The target is the Gnk2-homologous domain of cysteine-rich repeat secretory protein 59 from Arabidopsis thaliana. Its site is a set of strands rich in aromatic side chains, bordered by loops.

Target sequence: KKPNSIWSGDDPIPKSLGPFKKRLYKKMGEAIVRSSTLSSALTPYYYLDVTRFDGSYDLDSLVQCSPHLNPENCTICLEYALQEIIDCCSDKFWAMIFTPNCFVNYMITTS

Starting minibinder, 71 residues: EYDDDNIREVEVEKNGKTYIILFVQDPDDPESVYLVAVIDDKGNVQLLAFEVKDGKLYAYLSNGDVLEADL

This is the structural model for those sequences.
Amino acid sequence: KKPNSIWSGDDPIPKSLGPFKKRLYKKMGEAIVRSSTLSSALTPYYYLDVTRFDGSYDLDSLVQCSPHLNPENCTICLEYALQEIIDCCSDKFWAMIFTPNCFVNYMITTS
Amino acid sequence: EYDDDNIREVEVEKNGKTYIILFVQDPDDPESVYLVAVIDDKGNVQLLAFEVKDGKLYAYLSNGDVLEADL
């Protein structure tokens, strides 16, 4: 199995954001569903969204799969990458996991 | 290990800023690039487009910078 490329910010998220890990998992799971069902000739399996995360913060979500994957394998790849981000990096303002077949990125920004 | 052959992480300096270009490259066709992302010290930098030309990857960033990496 090929190792992934993992990047994150250094600054920890404030505790005032509440159940950050659970909320991030839910929001990114929604992004994965949309990306794996979207297809276009120019940007297959690409999904970029900005959603309200908290009163003071937004969540920028970006996911993409390789155009060679079928939708089932795209979902599998993105779910794997999301779990890796949750395990490694979900206490930081931003993180990206880059695999040979997909990537997942989140950024917490001020509203 | 096959992992090192597929995922590229290229550091580029442009206009006083340091970026990392991340991309997946077909090991059998070096000009075939599947996924491209760019990050800096604040996270993902929005990519408007990329192209491959003459053995190089060009990444066009939303801030107007154009990054270049050898394939």
């Amino acid at each position: 199995k090929k190792p992934n490329s993992i990047w994150s910010g250094d600054d920890p998220i404030p505790k005032s954001l509440g159940p950050f890990k659970k909320r991030l998992y839910k929001k990114m799971g929604e992004a994965i569903v949309r990306s794996s069902t979207l297809s276009s000739a120019l940007t297959p399996y690409y999904y970029l969204d900005v959603t309200r995360f908290d009163g003071s913060y937004d969540l920028d979500s970006l996911v993409q799969c390789s155009p060679h994957l079928n939708p089932e394998n795209c979902t599998i790849c993105l779910e794997y990458a999301l779990q890796e981000i949750i395990d490694c990096c979900s206490d930081k303002f931003w993180a990206m996991i880059f695999t040979p077949n997909c990537f997942v990125n989140y950024m917490i920004t001020t509203s | 290990e096959y992992d090192d052959d597929n995922i590229r992480e290229v550091e580029v300096e442009k206009n006083g800023k340091t970026y990392i270009i991340l991309f997946v490259q077909d090991p059998d066709d070096p000009e075939s690039v599947y996924l491209v992302a760019v990050i800096d010290d604040k996270g993902n930098v929005q990519l408007l487009a990329f192209e491959v030309k003459d053995g190089k990857l060009y990444a066009y960033l939303s801030n107007g910078d154009v990054l270049e990496a050898d394939l």

At the outset, the binder's strands present I7, I20, L22, V24, L35, A37 and I39 to a patch centered on target W7, M96, F98 and F103. Nothing here is measured: all structures and binding outcomes are computational predictions. Each candidate edits the template, the best binder so far, and its edits carry forward only if it becomes the new template.

Would the Y2F/L22Q/I39A candidate bind the target better or worse than the template?

Result: Far worse, by prediction. Q22 hydrogen-bonds to target S5 but puts a polar amide against target W7 and F98, while A39 loses target M96. F2 trades a backbone hydrogen bond to target K2 for contact with target S66 and H68, and binder E9 loses its bond to S5. Thinner hydrophobic cover is a plausible cause.

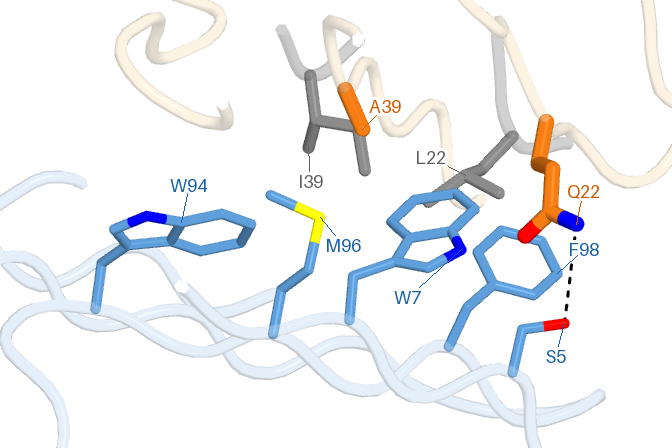
L22Q and I39A near target S5, W7, M96 and F98, with old side chains gray, new ones orange and target residues blue. In every panel, a dashed line is a polar contact in that particular model; some don't hold up in repeat predictions, and the text doesn't count them.

Does Y34W/L35I make this a better or a worse binder?

Result: A worse binder in the model. The larger W34 reaches target S66 and P67 as well as H68. On the third strand, I35 keeps most of leucine's contacts but loses target Q64, which now hydrogen-bonds to the backbone of binder V36. Binder A37 loses target M96, so the strand may sit less well.

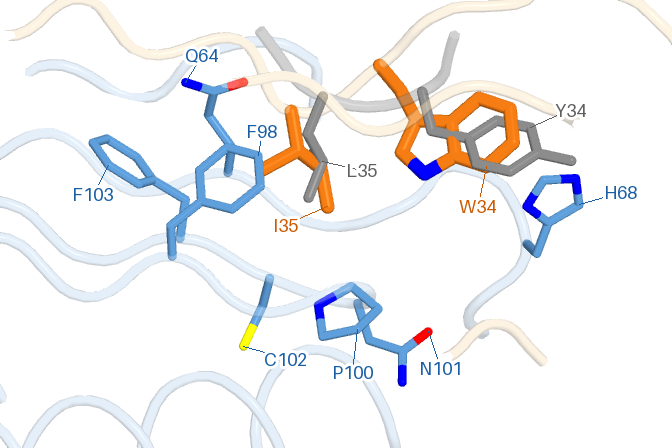
L35I and Y34W near target Q64, H68, F98 and F103.

What is the binding outcome of E9L/L35M/G43I?

Result: A large predicted reduction. The binder cannot be placed reliably, so its new contacts are unknown. Leucine cannot form E9's side-chain hydrogen bond to target S5, methionine reshapes a well-connected position, and isoleucine adds bulk to a loop grazing target W94 and M107. Any of these could contribute.

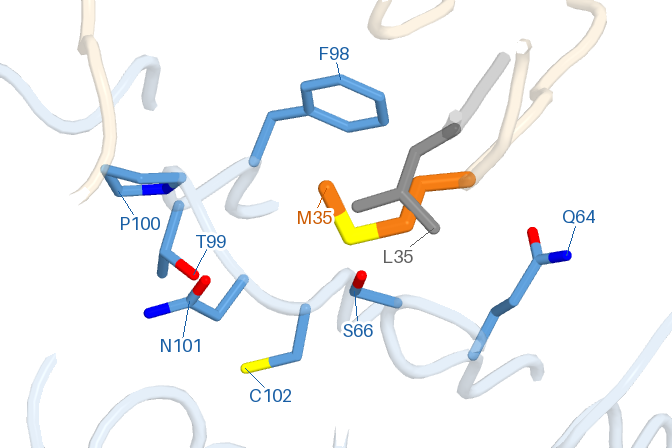
L35M near target Q64, S66, F98 and N101.

True or false: relative to the template, I7V/I20V/N44M would favor binding.

Result: False; it is predicted to disfavor binding strongly. No dependable complex emerges. In the template, I7 meets target F98, T99 and P100, I20 meets target W7, and N44 meets target M96 and N105. Shortening both isoleucines while replacing a polar loop residue may disturb too much at once.

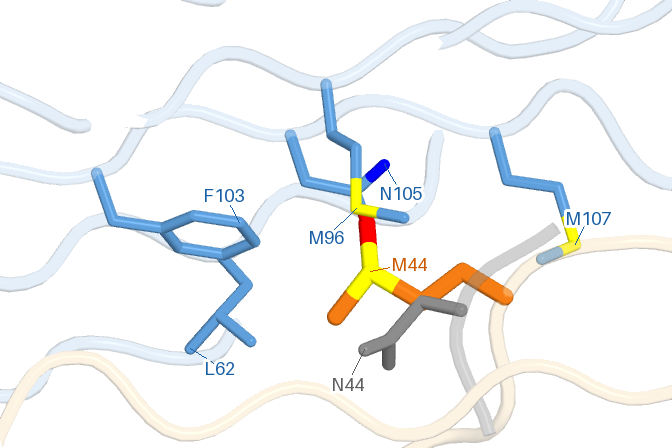
N44M near target L62, M96, N105 and M107.

Would I7Y/Y34N be a step backward for this binder?

Result: Yes, predicted binding worsens sharply. The binder's placement becomes uncertain. Tyrosine may be too large for the space I7 fills beside target F98 and P100, although the ring that touches target H68 is removed from binder position 34 at the same time.

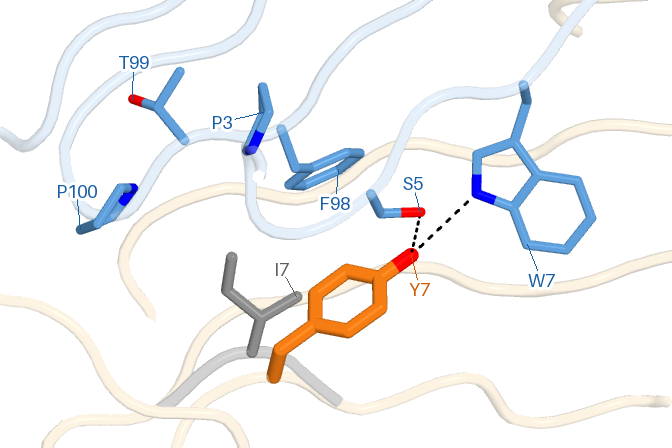
I7Y near target F98, T99 and P100.

If I20V/L22P/Y34F were made, would binding suffer?

Result: Yes, binding is expected to suffer. V20 and P22 still touch target W7, P22 retains target F98, and F34 adds target P67, but binder A37 loses F98. Proline lacks a backbone amide hydrogen and suits strands poorly, so distortion of the second strand is a reasonable suspicion.

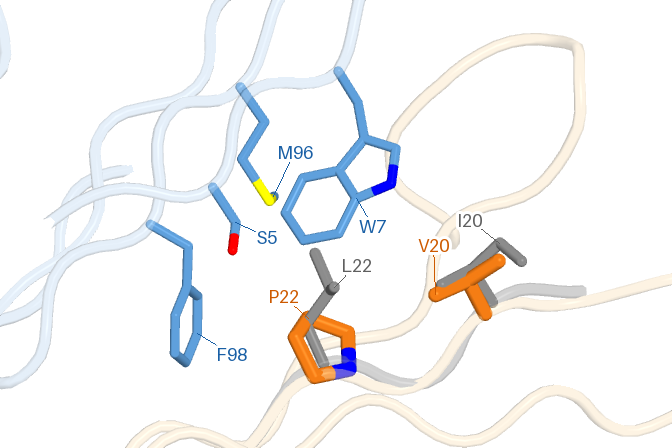
L22P and I20V near target W7, M96 and F98.

Would the P27K/Y34A candidate bind better or worse than the template?

Result: Better, by prediction, and it becomes the template. Binder position 27 makes no lasting target contact before or after, and A34 gives up target H68 and only brushes S66. The contacts do not explain the gain. These loops may settle more comfortably, but neither edit can be credited alone.

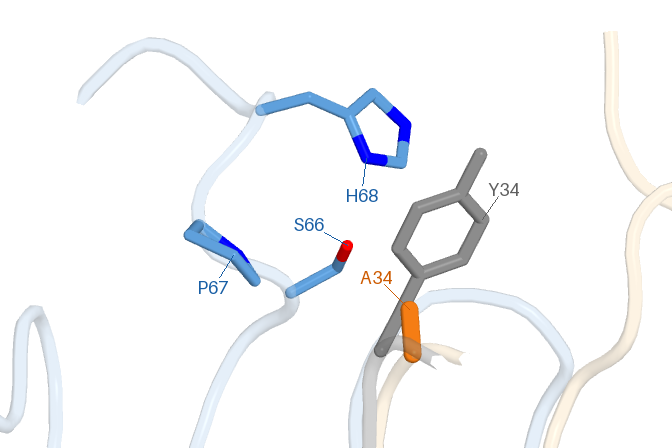
Y34A near target S66, P67 and H68.

Does I7V/I39L turn this into a better or a worse binder?

Result: Neither; predicted binding stays comparable, and the template stands. V7 loses target T99 but holds F98 and P100, while L39 meets target W7 and M96 just as isoleucine does. Both edits preserve aliphatic contact; their effects may be small or may cancel.

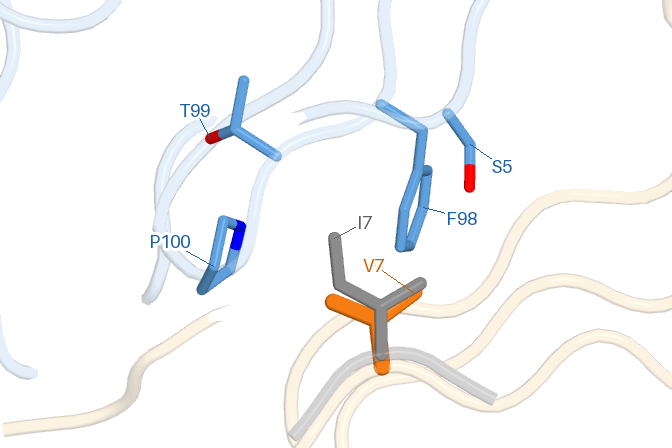
I7V near target F98, T99 and P100.

What does I7Y/I20N/L22V do to binding?

Result: A large computed reduction. There is no trustworthy bound arrangement to inspect. Binder I20 and L22 normally cover target W7, and a polar asparagine and a shorter valine would probably shield its indole ring less well. Tyrosine at binder position 7 again risks crowding.

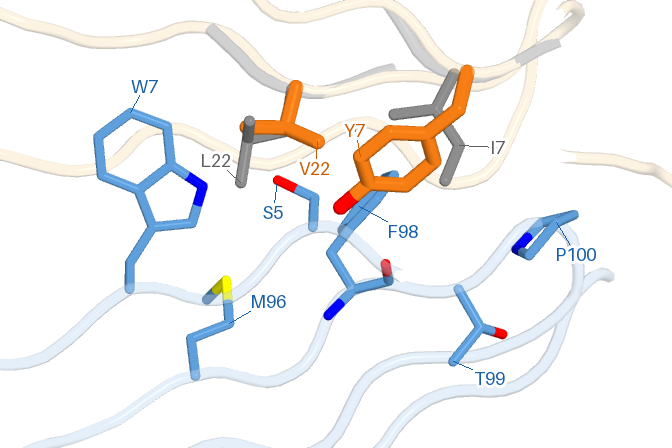
I7Y and L22V laid onto the template's pose, near target W7, F98 and P100.

True or false: D5V/D41K would favor binding over the template.

Result: False; the model has it disfavoring binding. Yet V5 gains contact with target P100, and K41 forms a backbone hydrogen bond to target W94, which D41 only skims. These contacts do not account for the loss. Removing two negative charges might matter, but that is conjecture.

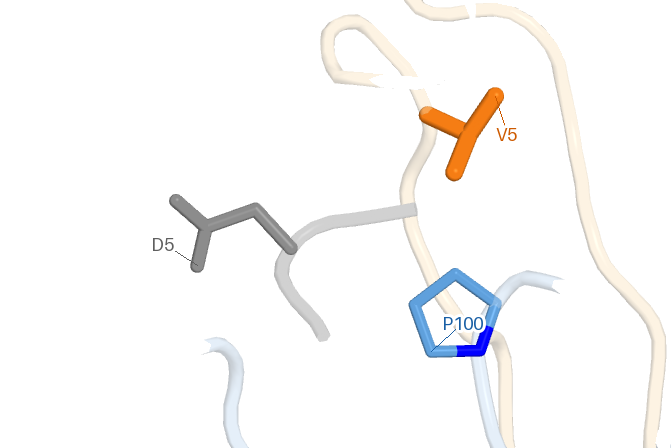
D5V near target P100, with the old binder laid onto the new pose.

Would D4Y/I7V set this binder back?

Result: Yes, modelled binding worsens greatly. The complex is too uncertain to read. In the template, D4 lies against target K2 and P3, where an acid could complement the lysine. Since I7V is tolerated alongside I39L, suspicion leans toward D4Y, without being proof.

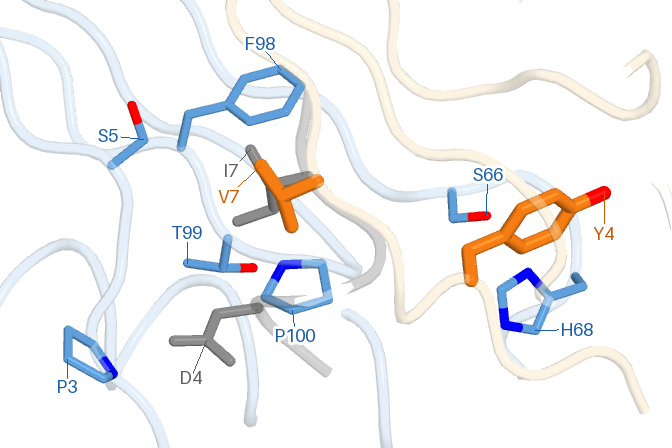
D4Y and I7V laid onto the template's pose, near target P3, F98 and P100.

If I21V/V24T/I39L were made, would binding suffer?

Result: No, predicted binding improves, and this becomes the template, with P27K/Y34A retained. L39 reaches target W94 in addition to W7 and M96, while binder N44 loses M96. T24, shaped much like valine, keeps target F98 and P100, and V21 has no persistent target contact. Wider hydrophobic cover by L39 may help, but I39L brings neither the W94 contact nor a gain when paired with I7V, so its companions seem to matter.

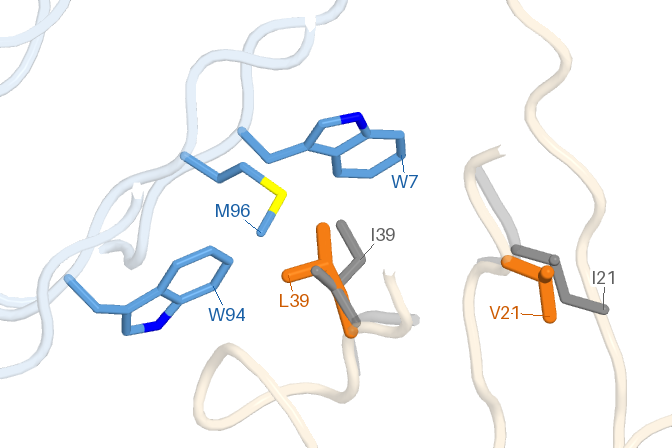
I39L and I21V, shown with target W7, W94 and M96.

Would the S32K/V36Y/N44K candidate bind better or worse than the template?

Result: Worse, as computed. K32 does not engage the target steadily, and Y36, despite its size, still only grazes target F98 and F103. K44 adds target L62 while keeping N105, but binder A37 loses F103. That loss, or a charge beside the nonpolar L62, could be responsible.

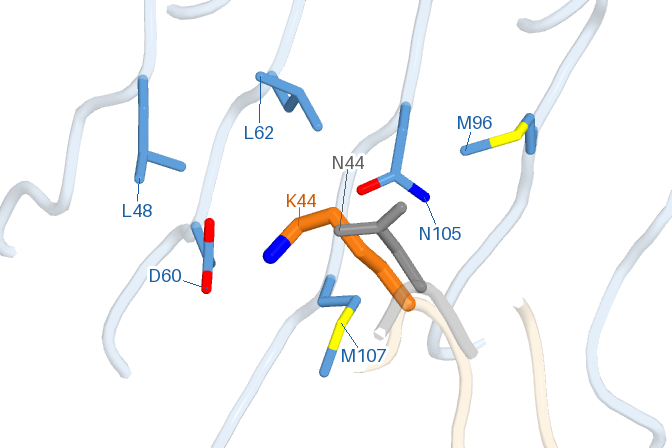
N44K near target L62, M96, N105 and M107.

Does E1D/E9D/D41H yield a better or a worse binder?

Result: A far worse binder, by prediction. D9 still touches target W7 but loses both its contact and its hydrogen bond with target S5, presumably because aspartate is a methylene shorter. Contacts at binder positions 1 and 41 are unchanged, making E9D the likeliest cause. A new backbone hydrogen bond between binder D4 and target K2 does not compensate.

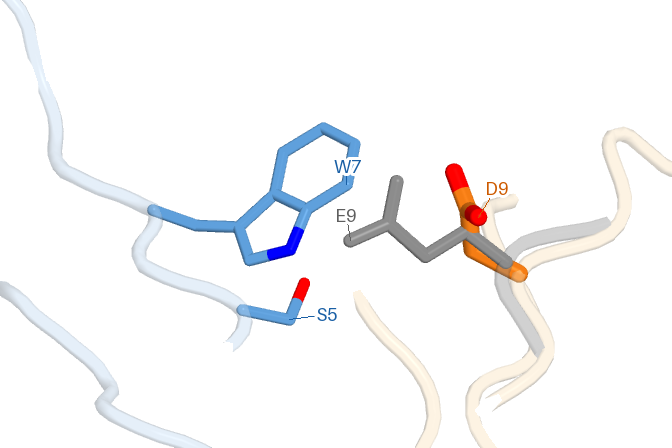
E9D near target S5 and W7.

What is the binding outcome of D3E/F23Y/L35T?

Result: A steep predicted reduction. The model finds no convincing way to seat the binder. D3 and F23 are marginal contacts in the template, whereas L35 lies among target Q64, C65, S66, F98, N101 and C102. A smaller, polar threonine probably fills that space poorly, though it is not tested alone.

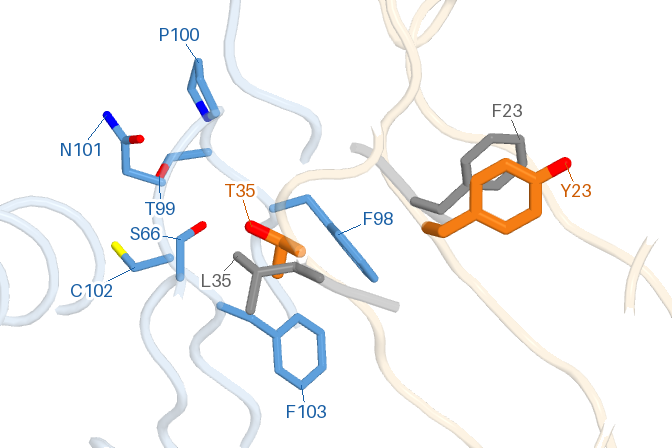
L35T and F23Y, shown with target S66, F98, N101 and C102.

True or false: relative to the template, I7V/N44K would favor binding.

Result: False; it is expected to disfavor binding heavily. V7 loses target N4, and K44 moves from target N105 to M107. The unedited binder L35 gains target F103 but loses C65, S66 and N101, suggesting that the pair shifts the interface well beyond the edited positions.

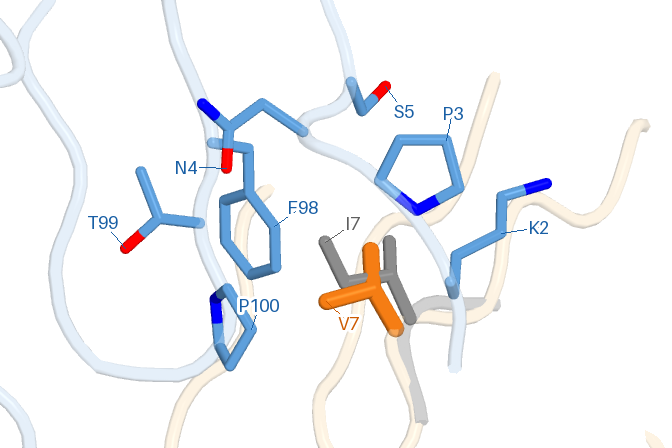
I7V near target N4, F98, T99 and P100.

The best design overall is the I21V/V24T/I39L candidate, which also carries P27K/Y34A. It is predicted to bind far better than the start, and its interface is modelled with confidence.

Final sequence: EYDDDNIREVEVEKNGKTYIVLFTQDKDDPESVALVAVLDDKGNVQLLAFEVKDGKLYAYLSNGDVLEADL

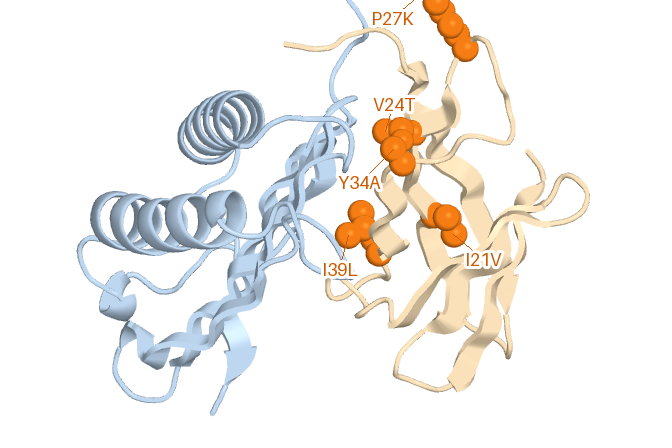
The whole final complex, with the target pale blue, the binder pale orange and side chains that differ from the start as orange spheres.

Against this target, the predictions favor a largely aliphatic strand face laid over the aromatic patch. Binder I20 and L22 cover target W7, I7 and the compact T24 meet target F98 and P100, and the small A37 fits against target M96, F98 and F103. Leucine suits binder position 35, between target Q64 and F98, and position 39, where it can span target W7, W94 and M96. Binder position 9 appears to need glutamate's reach to hydrogen-bond with target S5. In the binder's loops, alanine suffices at 34, while the best design keeps aspartate at 4 and asparagine at 44.

The predictions disfavor candidates with tyrosine at binder position 7, polar residues at 20, 22 or 35, proline in the second strand, or lysine at 44. Valine at 7 is neutral at best in the combinations tried, and extra contacts alone do not ensure better predicted binding. Because every candidate combines edits, these preferences for individual positions remain inferences.